# Fitting an antibody to a bacteriocin immunity protein

A histidine on a helix of the target, a bacteriocin immunity protein from Enterococcus, meets both chains of the starting antibody Fv. Around it lie tyrosines, a methionine and several charged side chains.

Target sequence: MDKESKQLVHALYNSLGSNHEENYVELKEVLMKVYKKLDKPINDDLVMSRLVNYIYFKNLTQKLKFTEEQNQIITKMNEIAKTAGVNNAYKGYLGSVSQFD

Starting design: VH: QVQLVQSGAEVKKPGASVKVSCKGSGYTFTNYAIHWVRQAPGQRLEWIGEIDPDDDETYYNQKFKGRVTLTVDISASTAYMELSSLRSEDTAVYYCARGGDDIDSYRTMAVWGQGTLVTVSS VL: DVVMTQSPLSLPVTPGEPASISCRSSQSLLDSEGFYRLNWYLQKPGQSPQLLIYGASNRASGVPDRFSGSGSGTDFTLKISRVEAEDVGVYYCMQGSSESSTFGQGTKVEIK

All structures and binding effects described here are predicted by computer, not measured at the bench. Each mutant is compared with the parent, the best design so far, which stays in place until a mutant surpasses it. Numbering runs sequentially along each chain. Antibody residues are marked heavy-chain or light-chain, and all others belong to the target.

## 1. Heavy-chain Asp104Lys, light-chain Phe35Met

Problem: Heavy-chain Asp104 in CDR-H3 hydrogen-bonds to the target's His10, and light-chain Phe35 in CDR-L1 rests against the same residue. What happens when they become lysine and methionine?

Solution: The mutant is inferior by the score. It has no reliably modelled pose, so contacts cannot explain the loss.

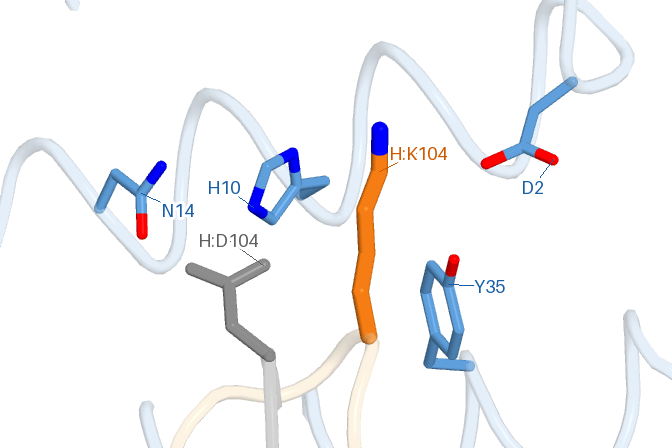
Heavy-chain Asp104Lys near His10 and Asn14, with the old side chain gray, the new one orange and target residues blue. Only one of the repeated predictions is pictured each time, with dashes for its possible hydrogen bonds; a bond that most other predictions lack is treated as absent in the text.

## 2. Heavy-chain Asp55Lys, light-chain Phe35Ser

Problem: Heavy-chain Asp55 in CDR-H2 forms a salt bridge with Lys40, while light-chain Phe35 touches His10. How do lysine and serine fare there?

Solution: The pair is predicted to destabilize the complex. The pose is uncertain, but a positive charge facing Lys40 plausibly turns attraction into repulsion.

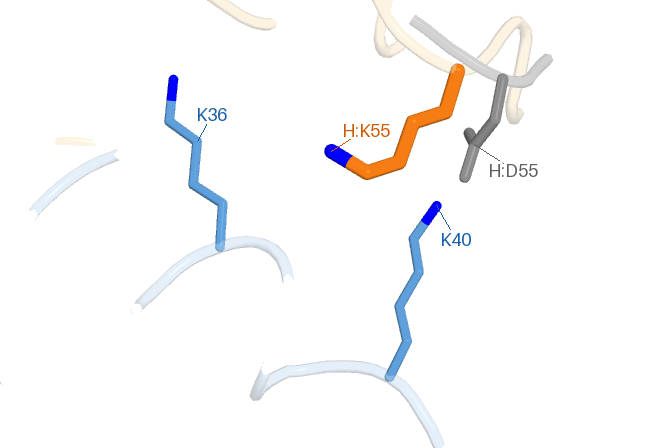
Heavy-chain Asp55Lys beside the target's Lys36 and Lys40.

## 3. Heavy-chain Asp102Asn, light-chain Ser32Gly

Problem: Heavy-chain Asp102 in CDR-H3 grazes Tyr13 and Met32. Light-chain Ser32 in CDR-L1 hydrogen-bonds to Asp2 and makes a backbone hydrogen bond with Gln7. What do asparagine and glycine do?

Solution: By the score, this mutant is far inferior. No dependable pose emerges, leaving the cause open.

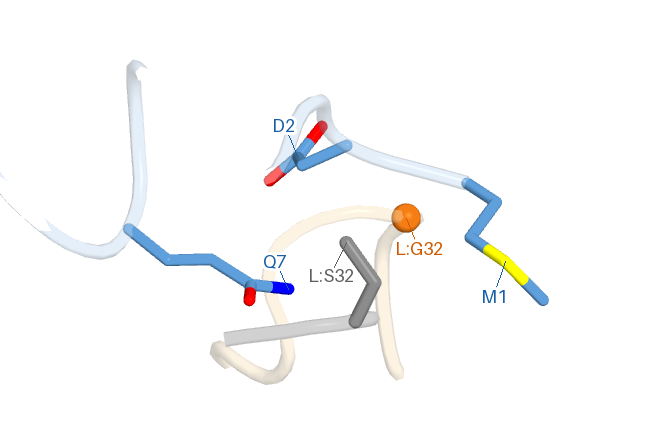
Light-chain Ser32Gly laid onto the parent's pose, near the target's Asp2 and Gln7.

## 4. Heavy-chain Ile103Pro, light-chain Ser32Asp

Problem: Heavy-chain Ile103 in CDR-H3 nestles among His10, Tyr13, Met32 and Tyr35, and light-chain Ser32 contacts Asp2 and Gln7. What follows from proline and aspartate?

Solution: These mutations are predicted to stabilize the complex greatly, and both carry forward. Proline touches the same residues, while aspartate forms a salt bridge with Lys6 despite lying near the negative Asp39. Heavy-chain Asp102 gains a hydrogen bond to Tyr13, and light-chain Arg37 gains one to Tyr35. A stiffer loop and the new charge pair may both contribute.

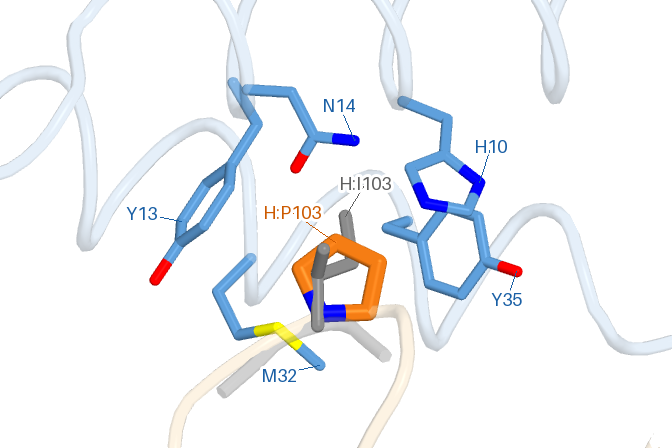
Heavy-chain Ile103Pro among the target's His10, Tyr13, Met32 and Tyr35.

## 5. Heavy-chain Arg107Lys

Problem: In this parent, heavy-chain Arg107 in CDR-H3 only brushes Asp39. Does lysine, with the same charge, make a difference?

Solution: The mutant is superior by the score and becomes the parent. Lysine forms a salt bridge with Asp39, perhaps because its shorter side chain suits the available space.

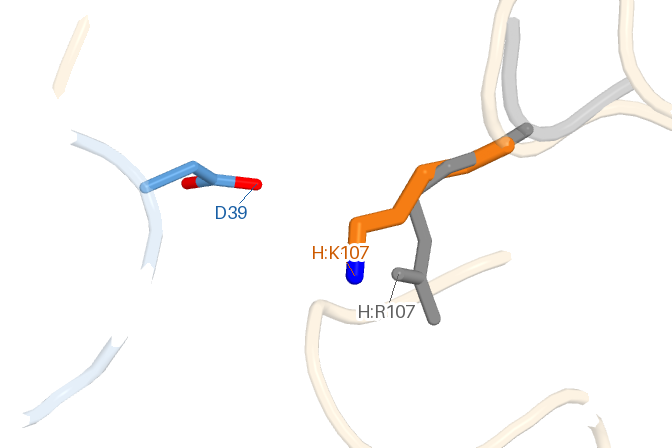
Heavy-chain Arg107Lys beside the target's Asp39.

## 6. Heavy-chain Tyr106Asn, light-chain Asp32Tyr

Problem: Heavy-chain Tyr106 in CDR-H3 lies against Met32, Tyr35 and Lys36 and hydrogen-bonds to Asp39. Light-chain Asp32 pairs with Lys6. What if they become asparagine and tyrosine?

Solution: A large destabilization is predicted. The pose is unresolved, though losing aromatic packing and a salt bridge could each be costly.

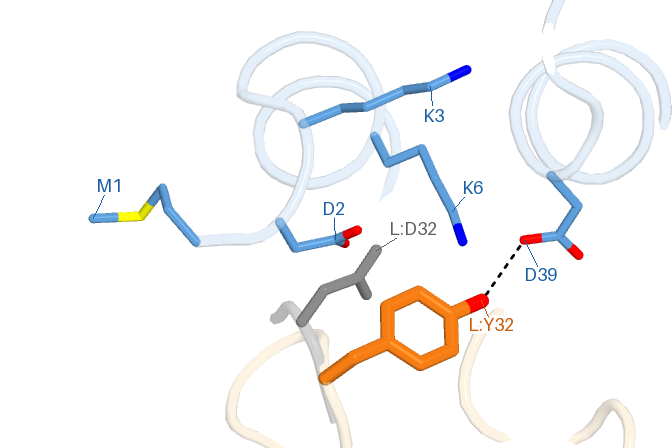
Light-chain Asp32Tyr near the target's Lys3, Lys6 and Asp39.

## 7. Heavy-chain Pro103Ile, light-chain Asp32Ser

Problem: Heavy-chain Pro103 contacts His10, Tyr13, Met32 and Tyr35, and light-chain Asp32 bridges to Lys6. How do the original isoleucine and serine fare alongside heavy-chain Lys107?

Solution: The reversion is far inferior by the score. Isoleucine meets the same residues, but heavy-chain Asp102 loses its packing against Tyr13, hinting at a changed loop shape. Serine touches Asp2, and the Lys6 salt bridge passes to light-chain Glu33.

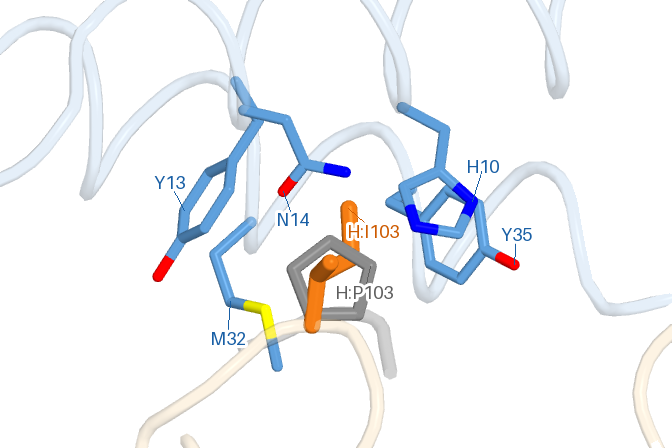
Heavy-chain Pro103Ile among the target's His10, Tyr13, Met32 and Tyr35.

## 8. Heavy-chain Thr30Ser and Tyr106Thr

Problem: Heavy-chain Thr30 in CDR-H1 has no lasting target contact, whereas heavy-chain Tyr106 reaches Met32, Tyr35, Lys36 and Asp39. What comes of serine and threonine?

Solution: Together they are predicted to destabilize the complex strongly. Serine still lacks a steady partner, and threonine retains only Met32. Heavy-chain Lys107 loses its bridge to Asp39, although light-chain Glu33 gains one to Lys6. The missing ring is the likelier cause.

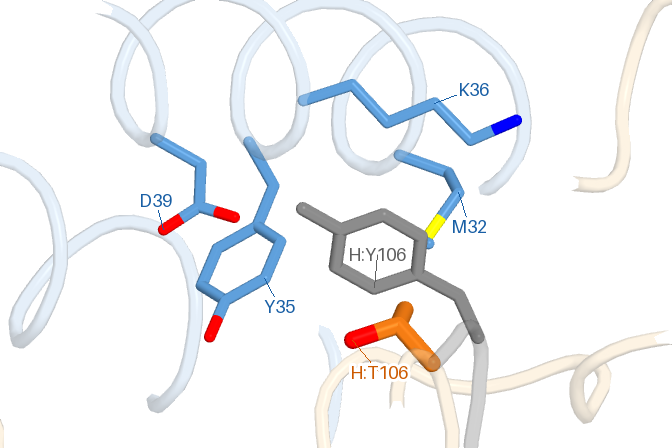
Heavy-chain Tyr106Thr with the target's Met32, Tyr35, Lys36 and Asp39.

## 9. Heavy-chain Tyr32Thr, light-chain Phe35Ile

Problem: Heavy-chain Tyr32 in CDR-H1 skims Lys36, and light-chain Phe35 leans on His10. What happens when these rings give way to threonine and isoleucine?

Solution: The change is predicted to stabilize the complex, and both mutations are kept. The new residues only graze those same partners. However, Lys36 gains a backbone hydrogen bond with heavy-chain Thr30 and a salt bridge with heavy-chain Asp52. Smaller side chains may let the neighbouring loops settle closer, but neither mutation is tested alone.

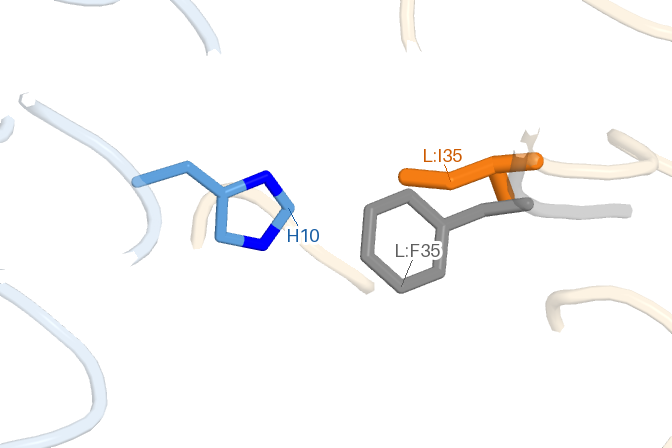
Light-chain Phe35Ile beside the target's His10.

## 10. Heavy-chain Pro103Ile and Asp104Glu

Problem: Heavy-chain Pro103 occupies the patch around Tyr13 and Met32, while heavy-chain Asp104 now hydrogen-bonds to His10 and Asn14. How do isoleucine and glutamate compare?

Solution: They are far inferior by the score. Both keep their predecessors' partners, so their own contacts explain little. Heavy-chain Asp102 again loses its packing against Tyr13, suggesting that proline helps position it.

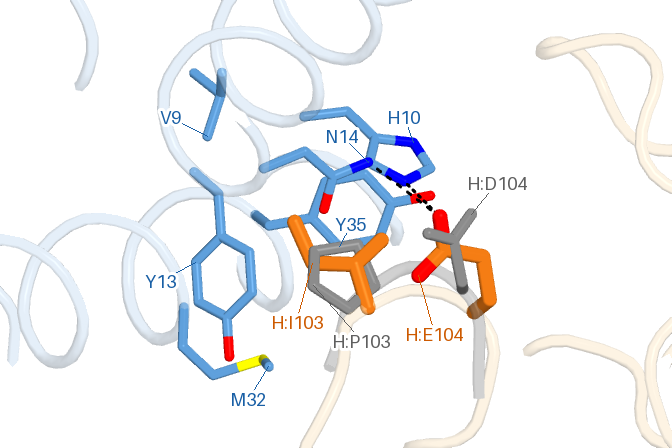
Heavy-chain Pro103Ile and Asp104Glu near the target's His10, Tyr13 and Asn14.

## 11. Light-chain Asp32Ser and Glu33Asn

Problem: Light-chain Asp32 touches Lys3 and pairs with Lys6. Light-chain Glu33 lies against Lys6, Gln7 and Tyr35 and hydrogen-bonds to His10 and Tyr35. What if they become neutral serine and asparagine?

Solution: The complex is predicted to be much less stable. Serine touches Asp2, and asparagine only hydrogen-bonds to Lys6. Hydrogen bonds from heavy-chain Asp104 to Asn14 and light-chain Arg37 to Tyr35 also vanish. This lysine-bearing edge of the target probably prefers acidic partners.

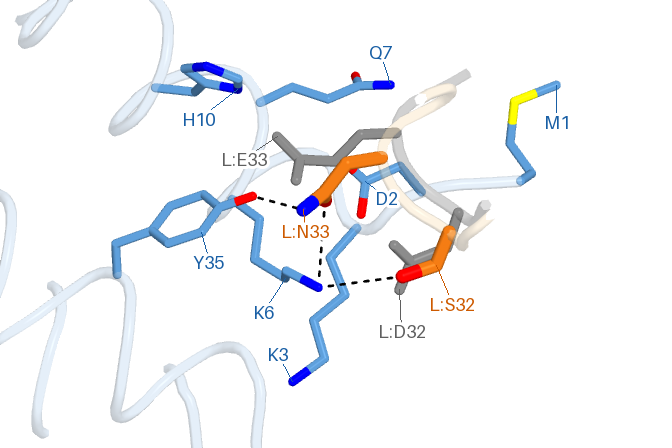
Light-chain Asp32Ser and Glu33Asn near the target's Lys6, His10 and Tyr35.

## 12. Heavy-chain Pro103Thr

Problem: Heavy-chain Pro103 sits against His10, Tyr13, Met32 and Tyr35. What does threonine do on its own?

Solution: This mutation is predicted to destabilize the complex severely, and no trustworthy pose results. Threonine frees the backbone and brings a hydroxyl to a largely nonpolar patch, and either could hurt.

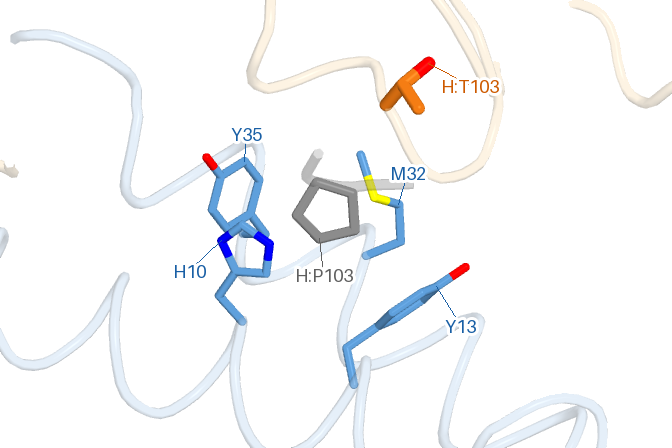
Heavy-chain Pro103Thr laid onto the parent's pose, among the target's His10, Tyr13, Met32 and Tyr35.

## 13. Light-chain Asp32Gln and Glu33Thr

Problem: Light-chain Asp32 bridges to Lys6, and light-chain Glu33 hydrogen-bonds to His10 and Tyr35. How do glutamine and threonine perform?

Solution: The score places this mutant far below the parent. Glutamine contacts Lys3 and Gln7, and threonine preserves the packing and the Tyr35 bond. The Lys6 bridge and His10 bond disappear, as do CDR-H3's hydrogen bonds to Tyr13 and Asn14. Neutral contacts apparently cannot replace the charges.

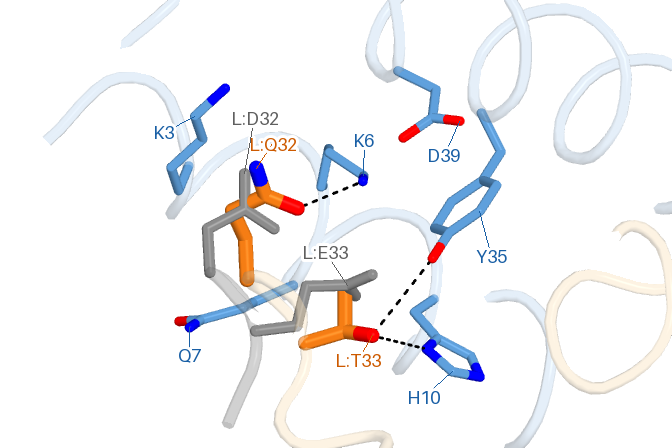
Light-chain Asp32Gln and Glu33Thr near the target's Lys3, Lys6, Gln7 and Tyr35.

## 14. Heavy-chain Asn31Tyr and Asp104His

Problem: Heavy-chain Asn31 in CDR-H1 makes a backbone hydrogen bond with Lys36, and heavy-chain Asp104 bonds to His10 and Asn14. What is the effect of tyrosine and histidine?

Solution: The result is far inferior by the score. With no reliable pose, crowding by the larger rings is only a guess.

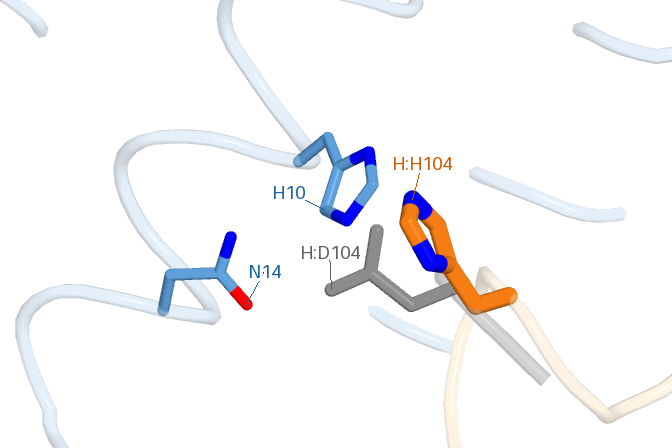
Heavy-chain Asp104His beside the target's His10 and Asn14.

## 15. Heavy-chain Asp104Thr

Problem: Heavy-chain Asp104 rests on His10 and hydrogen-bonds to it and Asn14. What happens with threonine as the only change?

Solution: Threonine is predicted to destabilize the complex greatly. It keeps only the His10 hydrogen bond, while heavy-chain Asp102 loses its bond to Tyr13 and heavy-chain Lys107 its bridge to Asp39. The aspartate may therefore anchor the whole loop.

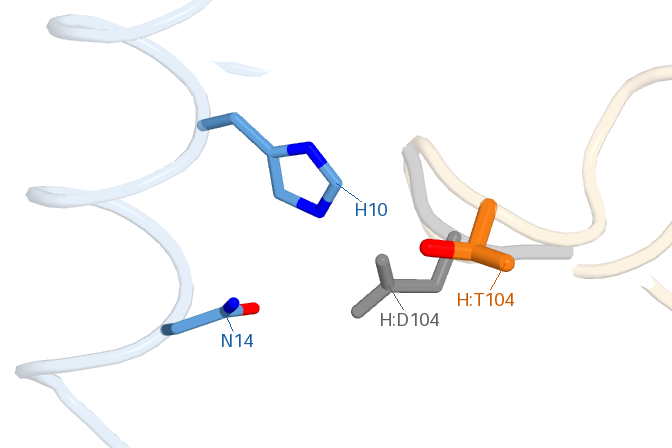
Heavy-chain Asp104Thr beside the target's His10 and Asn14.

## 16. Heavy-chain Pro103Ala

Problem: The ring of heavy-chain Pro103 meets His10, Tyr13, Met32 and Tyr35. How does small, nonpolar alanine compare?

Solution: Alanine is far inferior by the score, and its pose is uncertain. Since smaller, polar and larger replacements all appear in inferior mutants, proline's ring and constrained backbone are probably what count.

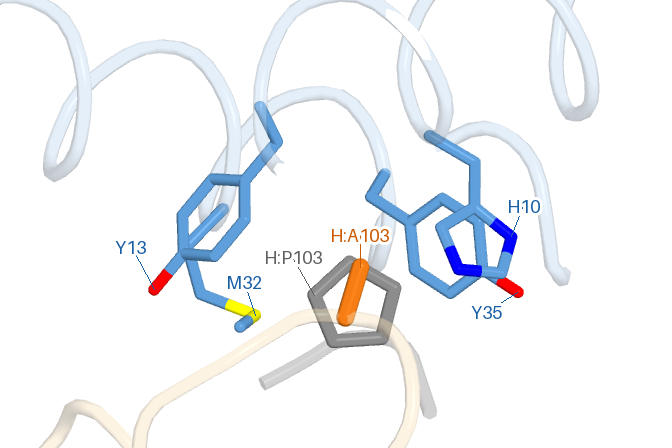
Heavy-chain Pro103Ala among the target's His10, Tyr13, Met32 and Tyr35.

## 17. Heavy-chain Lys107Ile, light-chain Asp32Gly

Problem: Heavy-chain Lys107 pairs with Asp39, and light-chain Asp32 with Lys6. What follows from isoleucine and glycine?

Solution: Strong destabilization is predicted. Isoleucine finds no steady partner, and glycine scarcely reaches Lys3 and Gln7. Light-chain Glu33 picks up Lys6, but the positive light-chain Arg37 now lies near that lysine too. The lost charge pairs likely outweigh the replacement.

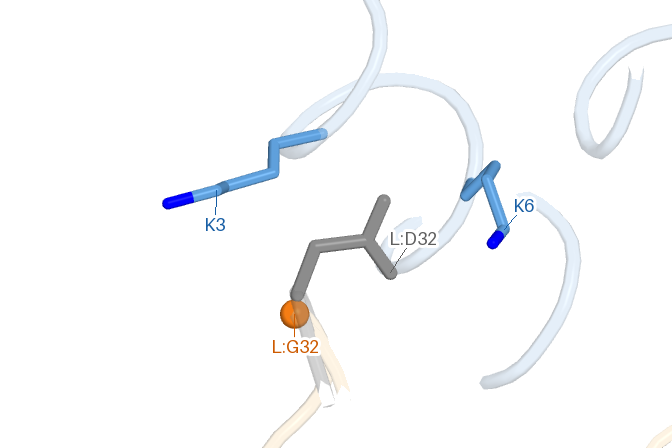
Light-chain Asp32Gly near the target's Lys3 and Lys6.

## 18. Heavy-chain Asp102Ile and Pro103Ile

Problem: Heavy-chain Asp102 touches and hydrogen-bonds to Tyr13, which heavy-chain Pro103 also contacts along with His10, Met32 and Tyr35. What if both become isoleucine?

Solution: By the score, the mutant is far inferior. No clear pose emerges, but added hydrophobic bulk presumably cannot repay a lost hydrogen bond and a looser backbone.

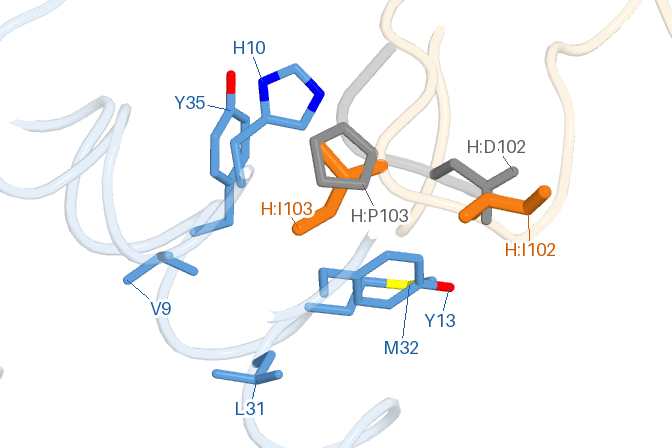
Heavy-chain Asp102Ile and Pro103Ile near the target's His10, Tyr13, Met32 and Tyr35.

## What this target wants

The best design is mutant 9, far superior to the start by the score and with a confidently predicted interface. It carries heavy-chain Tyr32Thr, Ile103Pro and Arg107Lys, plus light-chain Ser32Asp and Phe35Ile.

Final design: VH: QVQLVQSGAEVKKPGASVKVSCKGSGYTFTNTAIHWVRQAPGQRLEWIGEIDPDDDETYYNQKFKGRVTLTVDISASTAYMELSSLRSEDTAVYYCARGGDDPDSYKTMAVWGQGTLVTVSS VL: DVVMTQSPLSLPVTPGEPASISCRSSQSLLDDEGIYRLNWYLQKPGQSPQLLIYGASNRASGVPDRFSGSGSGTDFTLKISRVEAEDVGVYYCMQGSSESSTFGQGTKVEIK

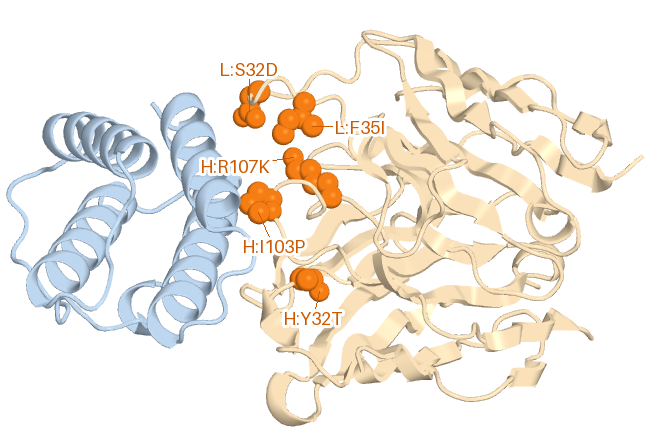
The final complex, with the target pale blue, the binder pale orange and side chains that differ from the start as orange spheres.

At the centre, the predictions favor heavy-chain Pro103 against His10, Tyr13, Met32 and Tyr35, heavy-chain Asp104 bonding to His10 and Asn14, and heavy-chain Lys107 opposite Asp39. Single mutations support each choice. Paired mutations suggest, less firmly, keeping heavy-chain Asp102 at Tyr13 and the aromatic heavy-chain Tyr106 over Met32 and Lys36.

Around the rim, the predictions favor acids facing the target's lysines: light-chain Asp32 and Glu33 near Lys6, and heavy-chain Asp52, Asp55 and Glu57 near Lys40. Lys36 is held by heavy-chain Asp52 and by backbone bonds with heavy-chain Thr30 and Asn31. Rings appear unnecessary at heavy-chain position 32 and light-chain position 35.

The predictions argue against replacing the proline, shrinking heavy-chain Tyr106, or neutralizing or reversing the interface charges, even when a substitute still touches the same target residues.